Nanobody variants against the helicase loader DnaB

The starting design is a nanobody that sits against helices and loops of DnaB, a replicative DNA helicase loader from Bacillales. Every structure and outcome here is a computed view of the interface, and none is a laboratory measurement.

Target sequence: MKKDLNEPDFIRFCETASPLEMVSELTNGNIRGLEMLALRTLANRRQLPAVVVNVLLVYFFSTFANKVYDRNDLSRMYDYWATKHVLTFAQAKEMTQNDINVLLQRLK

Starting design: QVQLQESGGGLVQPGGSLRLSCAASGGTSSTLSMSWVRQAPGEGREWVSSIIWSGGYTFYADSVKGRFTIARDNVKNTLYLLMDSLKSDDTAVYYCAKLVLVDSYDGIWHWGQGTQVTVSS

This is the structural model for those sequences.
């Protein structure tokens, strides 16, 4: 499946997949303990719709899949999108236009 | 309870082929993926290949791409790894691993006991 927010099949996957299913796809099935810990930082948060969480995962793991990263950066990004009231797929897709590394530096 | 048993390992010459099998038993309704992971002597575990259970998409580490093929039999609940053009660097214990969804954000890895593959002249 082409992992592109413009592809209809992938948009549908964002709408239907669990966060763990999405991360499994984004890492090509190579899920480490780090991914499990990162996902756990989101487990008690309820502000963002599931489709928005999945777009957030696409944004984050497009840069960080199979790399070393700070698991708390995922929750920092979640909380930032929550403060910006990112509630739809279209809004979430717009949020992915900026370089994630530049944004994460500002949020720390 | 999920149980995984690998088989098909052995001693093979460079350039040879092997087929590994992983028989799975227990709950299968929440399987996300199955994978092969290997561990060479004195090294950490290295991911080799995965299949996403829904949709059947397959993925490979760069080190095995074009030489190894992962396949599944959903009826028999068995995972295979077809290994061709084997090299000495492929010598390792090969583990079958199964990721089971516990909830939307969490899963559990189940591991087999492993099967030894030795590539030596």

Residues are numbered sequentially along each chain and belong to the nanobody unless marked as the target's. In CDR1, L32 rests against target L20 and E21. Framework residue W47 and the CDR2 residues S50 and F59 meet the target loop N28 to N30, while Y57 reaches target M1. CDR3 contacts target L20, I31 and R40, and sets Y105 against a nonpolar patch. Each variant is compared with the parent sequence, meaning the best design so far.

L32I alters the leucine beside target L20 and E21. Does this variant retain less predicted affinity than the parent sequence?

Result: No, it is predicted to hold far more, and L32I is carried forward. I32 keeps both partners, L101 gains target S18, Y105 gains target V53, and W109 stops packing against target I31. Branching nearer the backbone may seat the nanobody better.

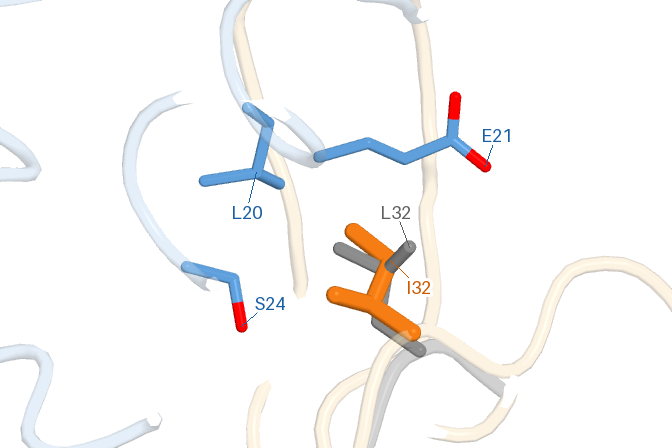
L32I near target L20, E21 and S24, with the old side chain gray, the new one orange and target residues blue. Here and below, any dashes link polar atoms that lie close in one sampled model; the text goes by what most predictions agree on, which may be fewer bonds.

I32M puts an unbranched side chain where isoleucine meets target L20 and E21. What happens to complex formation?

Result: It is predicted to be strongly disfavoured, and I32 stays. No reliable binding arrangement emerges. Methionine is also hydrophobic, but may be too long and flexible here.

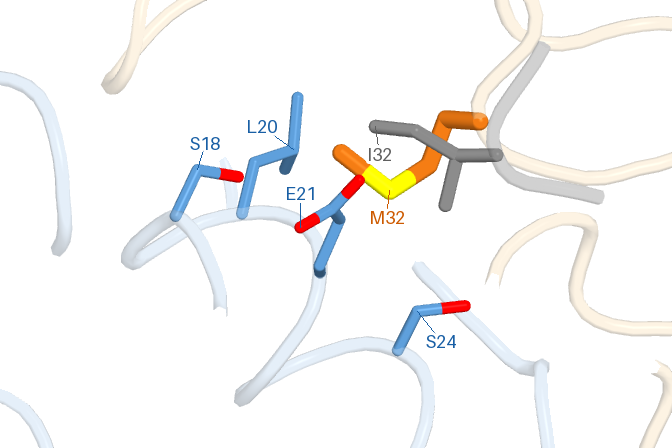
I32M near target S18, L20, E21 and S24.

D106E lengthens the acidic side chain that forms a salt bridge with target R40. True or false: this costs some predicted binding?

Result: False; predicted binding is about the same, and the parent sequence keeps D106. Glutamate makes the same bridge, suggesting there is room for its extra carbon.

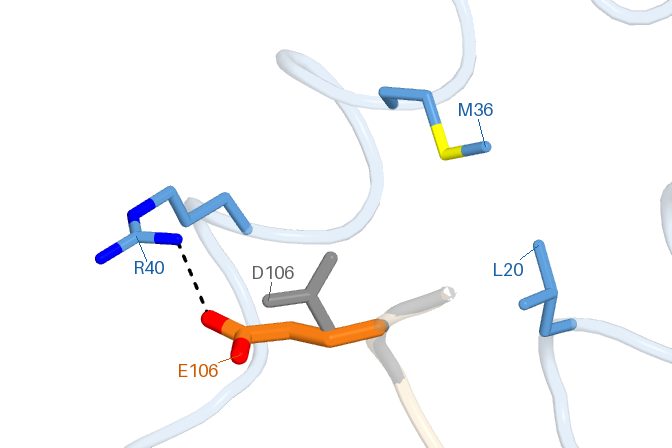
D106E near target L20, M36 and R40.

F59T replaces the ring lying against target N28 with a small polar side chain. True or false: the variant is predicted to outperform the parent sequence?

Result: False, the two roughly tie in the prediction, and F59 stays. T59 touches target N28 and hydrogen bonds to its backbone. Y57 gains target E25, but S50 loses its hydrogen bond to target G29, so the changes may cancel.

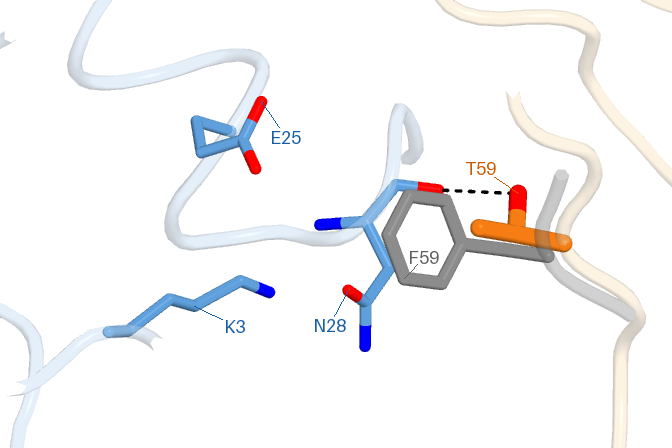
F59T near target K3, E25 and N28.

Y105R exchanges the tyrosine contacting target P19, L39, L42, A43 and V53 for arginine. Is less affinity expected?

Result: Yes, far less is expected, and Y105 stays. The variant cannot be placed with confidence. A charged group is probably a poor match for this nonpolar patch.

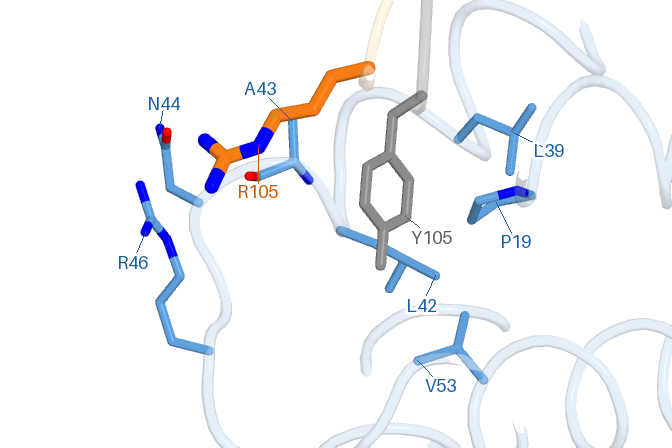
Y105R laid onto the parent's pose, near target P19, L39, L42, A43 and V53.

S104T and D106T come together. S104 shares a backbone hydrogen bond with target L20, and D106 pairs with target R40. How does complex formation respond?

Result: It is predicted to be disfavoured, and neither mutation is kept. The hydrogen bond and salt bridge disappear, leaving T104 against target P19 and T106 grazing target L20. I52 gains target S24, while L101 and Y105 lose target S18 and V53, respectively. Either mutation could be responsible.

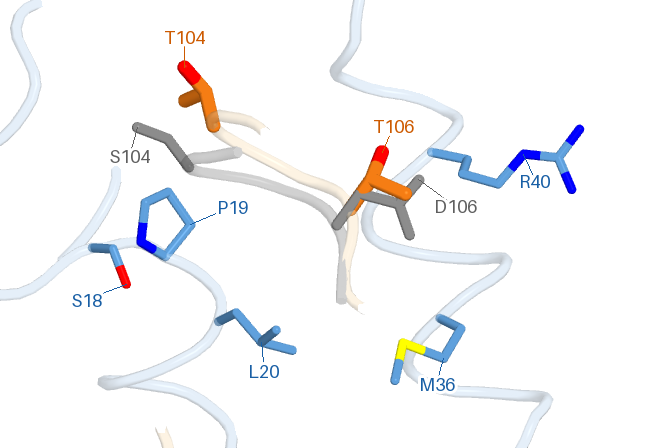
S104T and D106T near target P19, L20 and R40.

L99N places a polar amide where leucine lightly brushes target L20 and I31. True or false: some predicted binding is lost?

Result: True, the predicted loss is large, and L99 stays. N99 only skims target I31, and the contacts with target S18 and V53 again disappear. Leucine may help shape CDR3 despite making little direct contact.

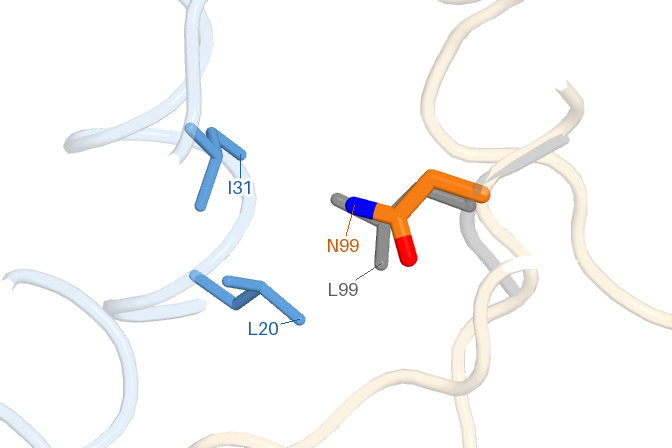
L99N near target L20 and I31.

G107M adds a side chain where glycine makes slight contact with target L20 and M36. True or false: this variant beats the parent sequence in predicted binding?

Result: False, it is predicted to fall far short, and G107 stays. Its placement is uncertain. The loop may need glycine's small size or backbone freedom.

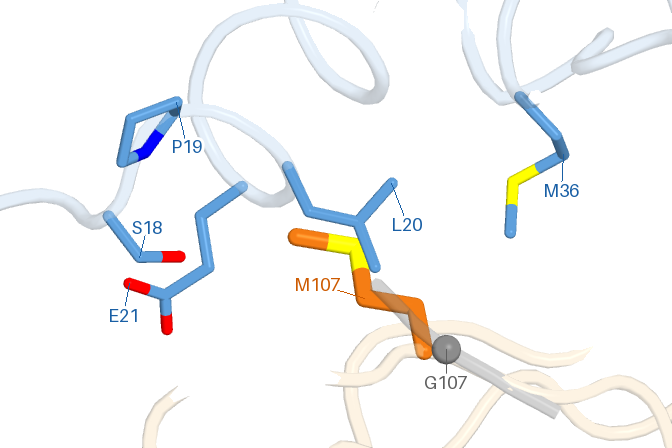
G107M laid onto the parent's pose, near target P19, L20 and M36.

Y105S keeps a hydroxyl but removes the ring that meets target P19, L39, L42, A43 and V53. Does predicted affinity fall?

Result: Yes, it is predicted to fall steeply, and Y105 stays. No dependable complex emerges. Serine is probably too small and polar to cover the patch.

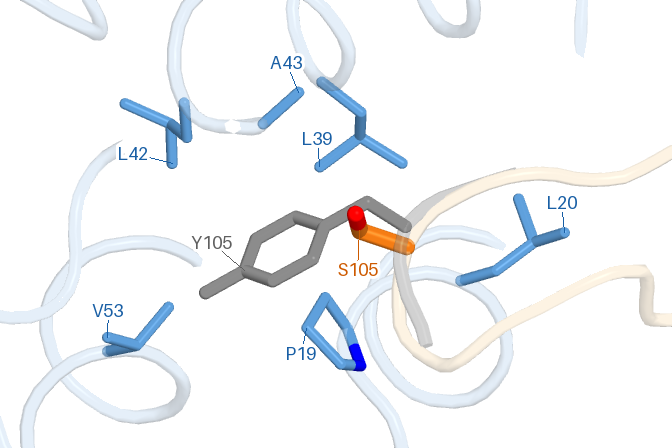
Y105S near target P19, L39, L42, A43 and V53.

I52R and D106S come together. I52 lightly touches target S24, E25, N28 and G29, while D106 bridges to target R40. What is the effect on complex formation?

Result: It is predicted to be favoured, and both mutations join the parent sequence. R52 lies against target E25 and forms a salt bridge with it. S106 only grazes target L20, and the bridge to target R40 and packing against target S18 and V53 are lost. The new charge pair plausibly outweighs these losses, though neither mutation is tested alone.

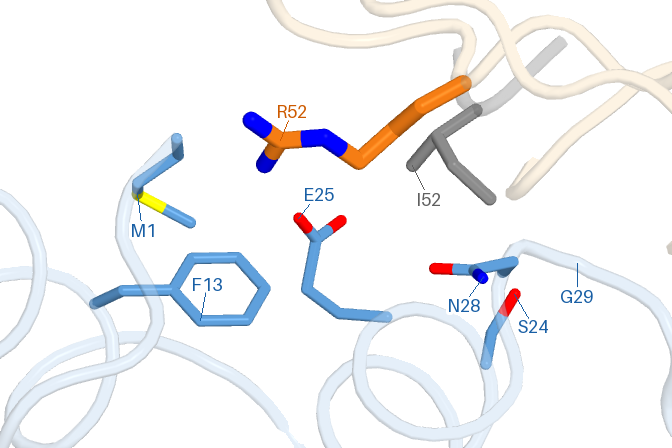
I52R near target F13, S24, E25 and N28.

L99K introduces a charge where leucine now skims target S24, I31 and M36. True or false: this costs predicted binding?

Result: True, a large loss is predicted, and L99 stays. The variant has no reliable placement. Burying a charge in these largely nonpolar surroundings is probably costly.

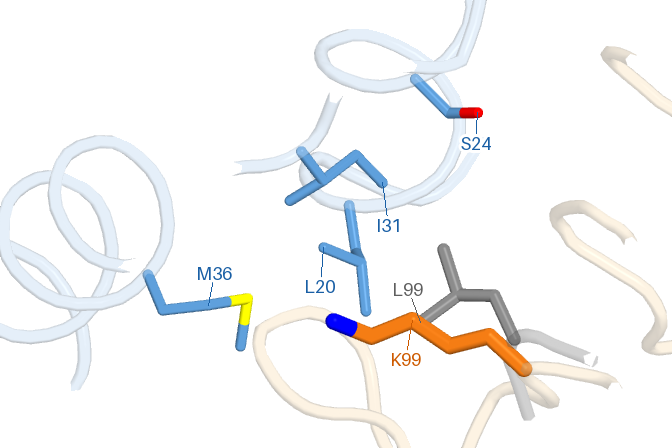
L99K near target L20, S24, I31 and M36.

L99M changes that same lightly contacting leucine, and D103F changes a residue with no steady target partner. True or false: together they are predicted to outperform the parent sequence?

Result: False, they are predicted to underperform, and neither is kept. M99 rests against target I31, W47 gains target N28, and W109 hydrogen bonds to the backbone of target I31. F103 finds no steady partner. The added contacts do not explain the decline, and the two mutations cannot be separated.

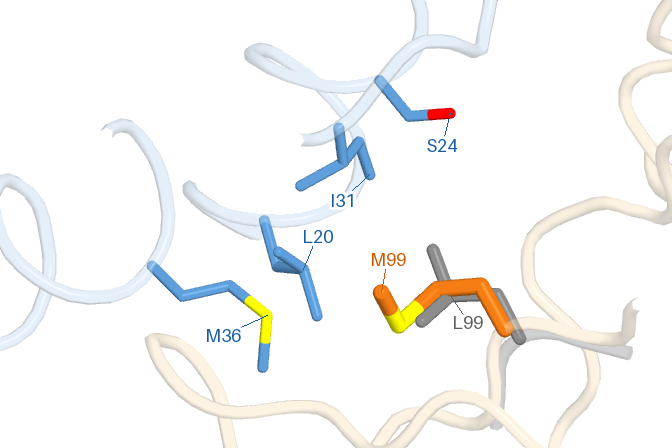
L99M near target L20, S24, I31 and M36.

I32W enlarges the residue against target L20 and E21, while L101V shortens another neighbour of target L20. Does the variant retain less predicted affinity?

Result: Yes, far less is predicted, and neither mutation is kept. W32 leaves target L20, contacts target E21 and S24, and hydrogen bonds to the latter. V101 still meets target L20. Poorer coverage of that leucine may matter, but either mutation could contribute.

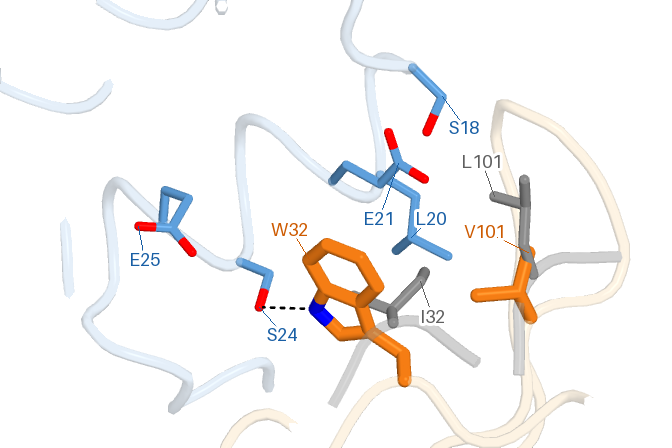
I32W and L101V near target L20, E21 and S24.

S104I enlarges the residue whose backbone hydrogen bonds to that of target L20. What follows for complex formation?

Result: It is predicted to be strongly disfavoured, and S104 stays. I104 keeps the bond and adds contacts with target S18 and P19, so contacts alone offer no explanation. Like threonine, isoleucine branches near the backbone, which may strain this loop.

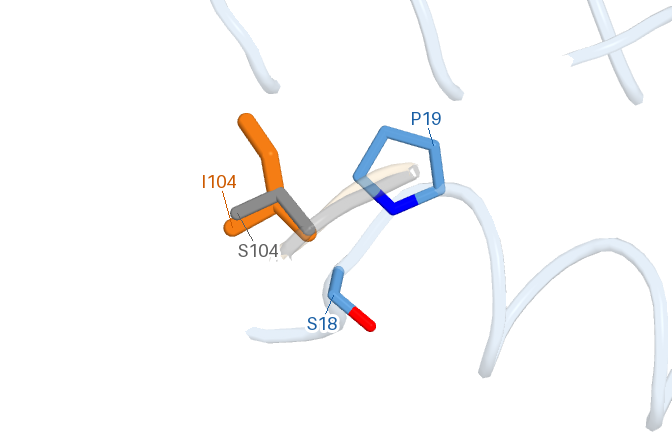
S104I near target S18 and P19.

Y105R is now made in the parent sequence carrying R52 and S106, where tyrosine covers target P19, L39, L42 and A43. True or false: predicted binding suffers?

Result: True, the predicted loss is again large, and Y105 stays. No trustworthy arrangement appears, consistent with the patch disfavouring charge in both backgrounds.

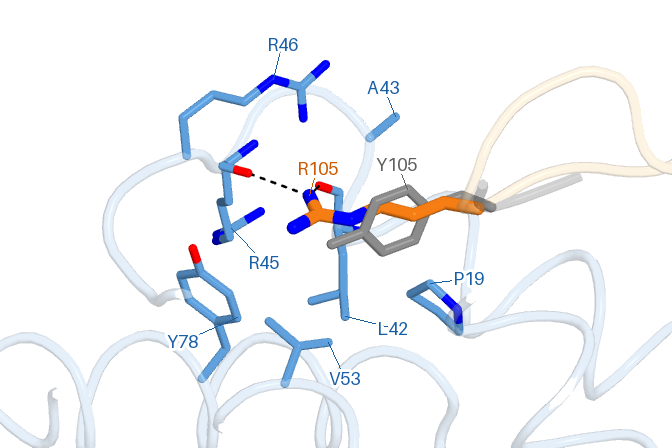
Y105R near target P19, L42, A43 and R46.

F59L replaces the ring against target N28 with a branched aliphatic group. True or false: the variant surpasses the parent sequence in predicted binding?

Result: False, it is predicted to do far worse, and F59 stays. L59 still meets target N28, Y57 gains that residue too, and L99 settles against target I31. These contacts leave the loss unexplained. Leucine may suffer from offering neither a flat ring nor threonine's hydrogen bond, although threonine was tested in a different parent.

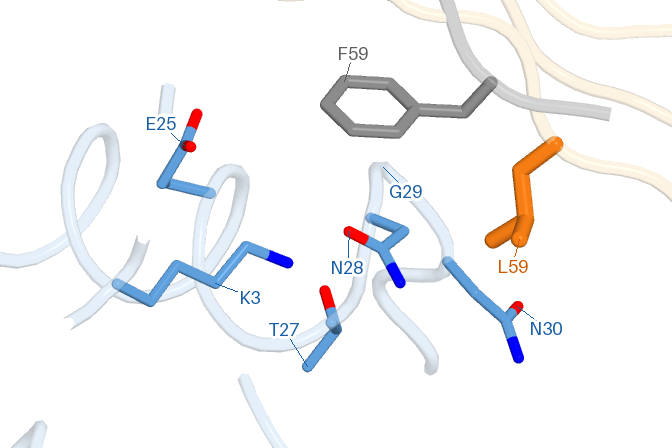
F59L near target E25, N28 and G29.

I32L restores the starting residue where isoleucine touches target L20 and E21. Is the variant expected to retain less affinity?

Result: Yes, less is expected, and I32 stays. L32 has the same partners, and W109 gains a hydrogen bond to the backbone of target I31. Isoleucine is preferred in both backgrounds, probably for its shape.

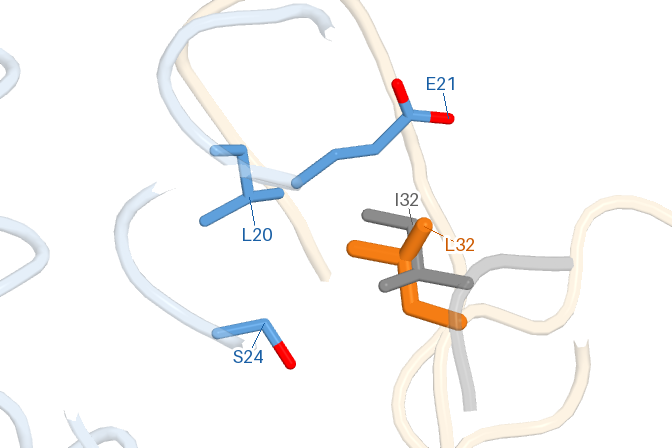
I32L near target L20, E21 and S24.

Y105T puts a small branched residue where tyrosine spans target P19, L39, L42 and A43. How does complex formation fare?

Result: It is predicted to be strongly disfavoured, and Y105 stays. The binding geometry is unresolved. Threonine's methyl group probably cannot replace a broad aromatic surface.

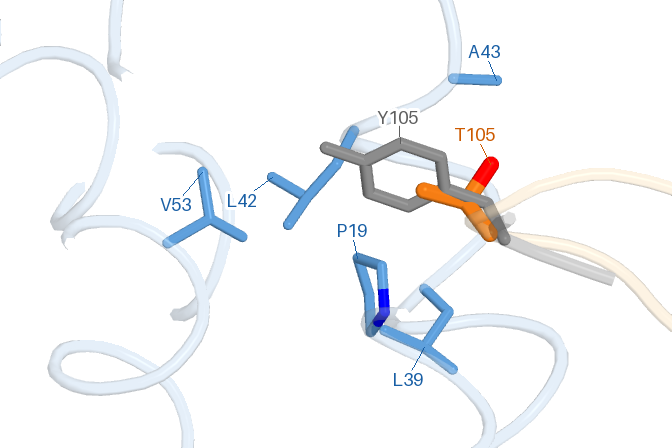
Y105T near target P19, L39, L42, A43 and V53.

F59Y adds a hydroxyl to the ring beside target N28. True or false: this costs the nanobody predicted binding?

Result: False; it is predicted to gain binding, and F59Y is carried forward. Y59 keeps target N28 while touching and hydrogen bonding to target E25, and W109 gains packing against target I31. The hydroxyl likely adds a polar anchor while preserving the ring's fit.

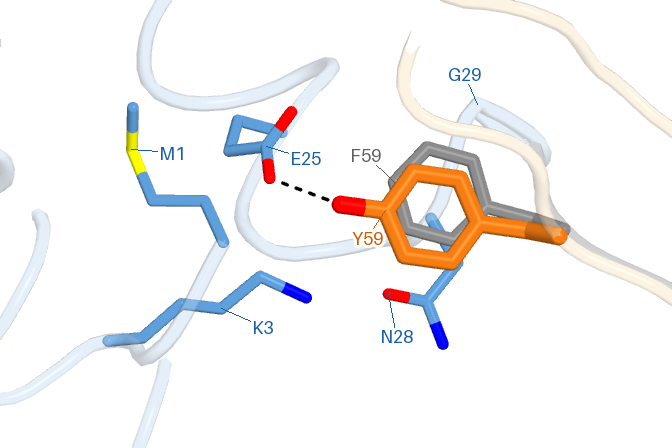
F59Y near target E25, N28 and G29.

The best design overall carries L32I, I52R, F59Y and D106S. It ranks far above the starting design, and its interface is predicted with confidence.

Final design: QVQLQESGGGLVQPGGSLRLSCAASGGTSSTISMSWVRQAPGEGREWVSSIRWSGGYTYYADSVKGRFTIARDNVKNTLYLLMDSLKSDDTAVYYCAKLVLVDSYSGIWHWGQGTQVTVSS

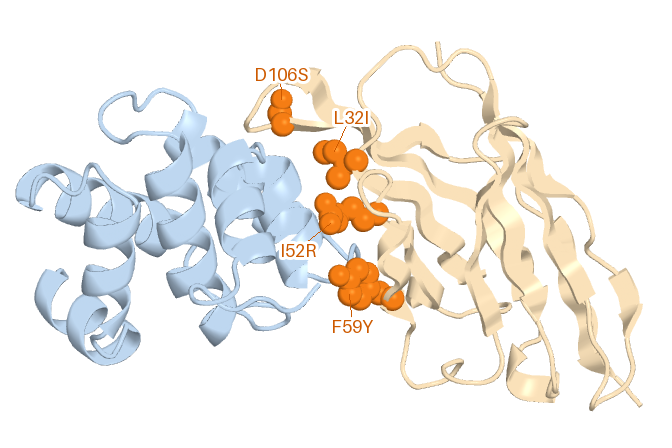
The final complex, with the target pale blue, the nanobody pale orange and side chains that differ from the start as orange spheres.

Against this target, the predictions favour closely fitted nonpolar contacts with polar partners alongside. Y105 supplies a broad ring for target P19, L39, L42 and A43. I32 and L101 cover target L20, whose backbone bonds to S104, and W109 meets target I31. Target E25 takes a hydrogen bond from Y59 and a salt bridge from R52, although the arginine's benefit is seen only together with D106S. In that combination, the bridge to target R40 is dispensable.

The predictions also favour keeping leucine at 99, serine at 104 and glycine at 107, however modest their contacts look. They argue against small or charged residues at 105, polar or charged residues at 99, added bulk at 104 or 107, methionine or leucine in place of I32, and leucine at 59.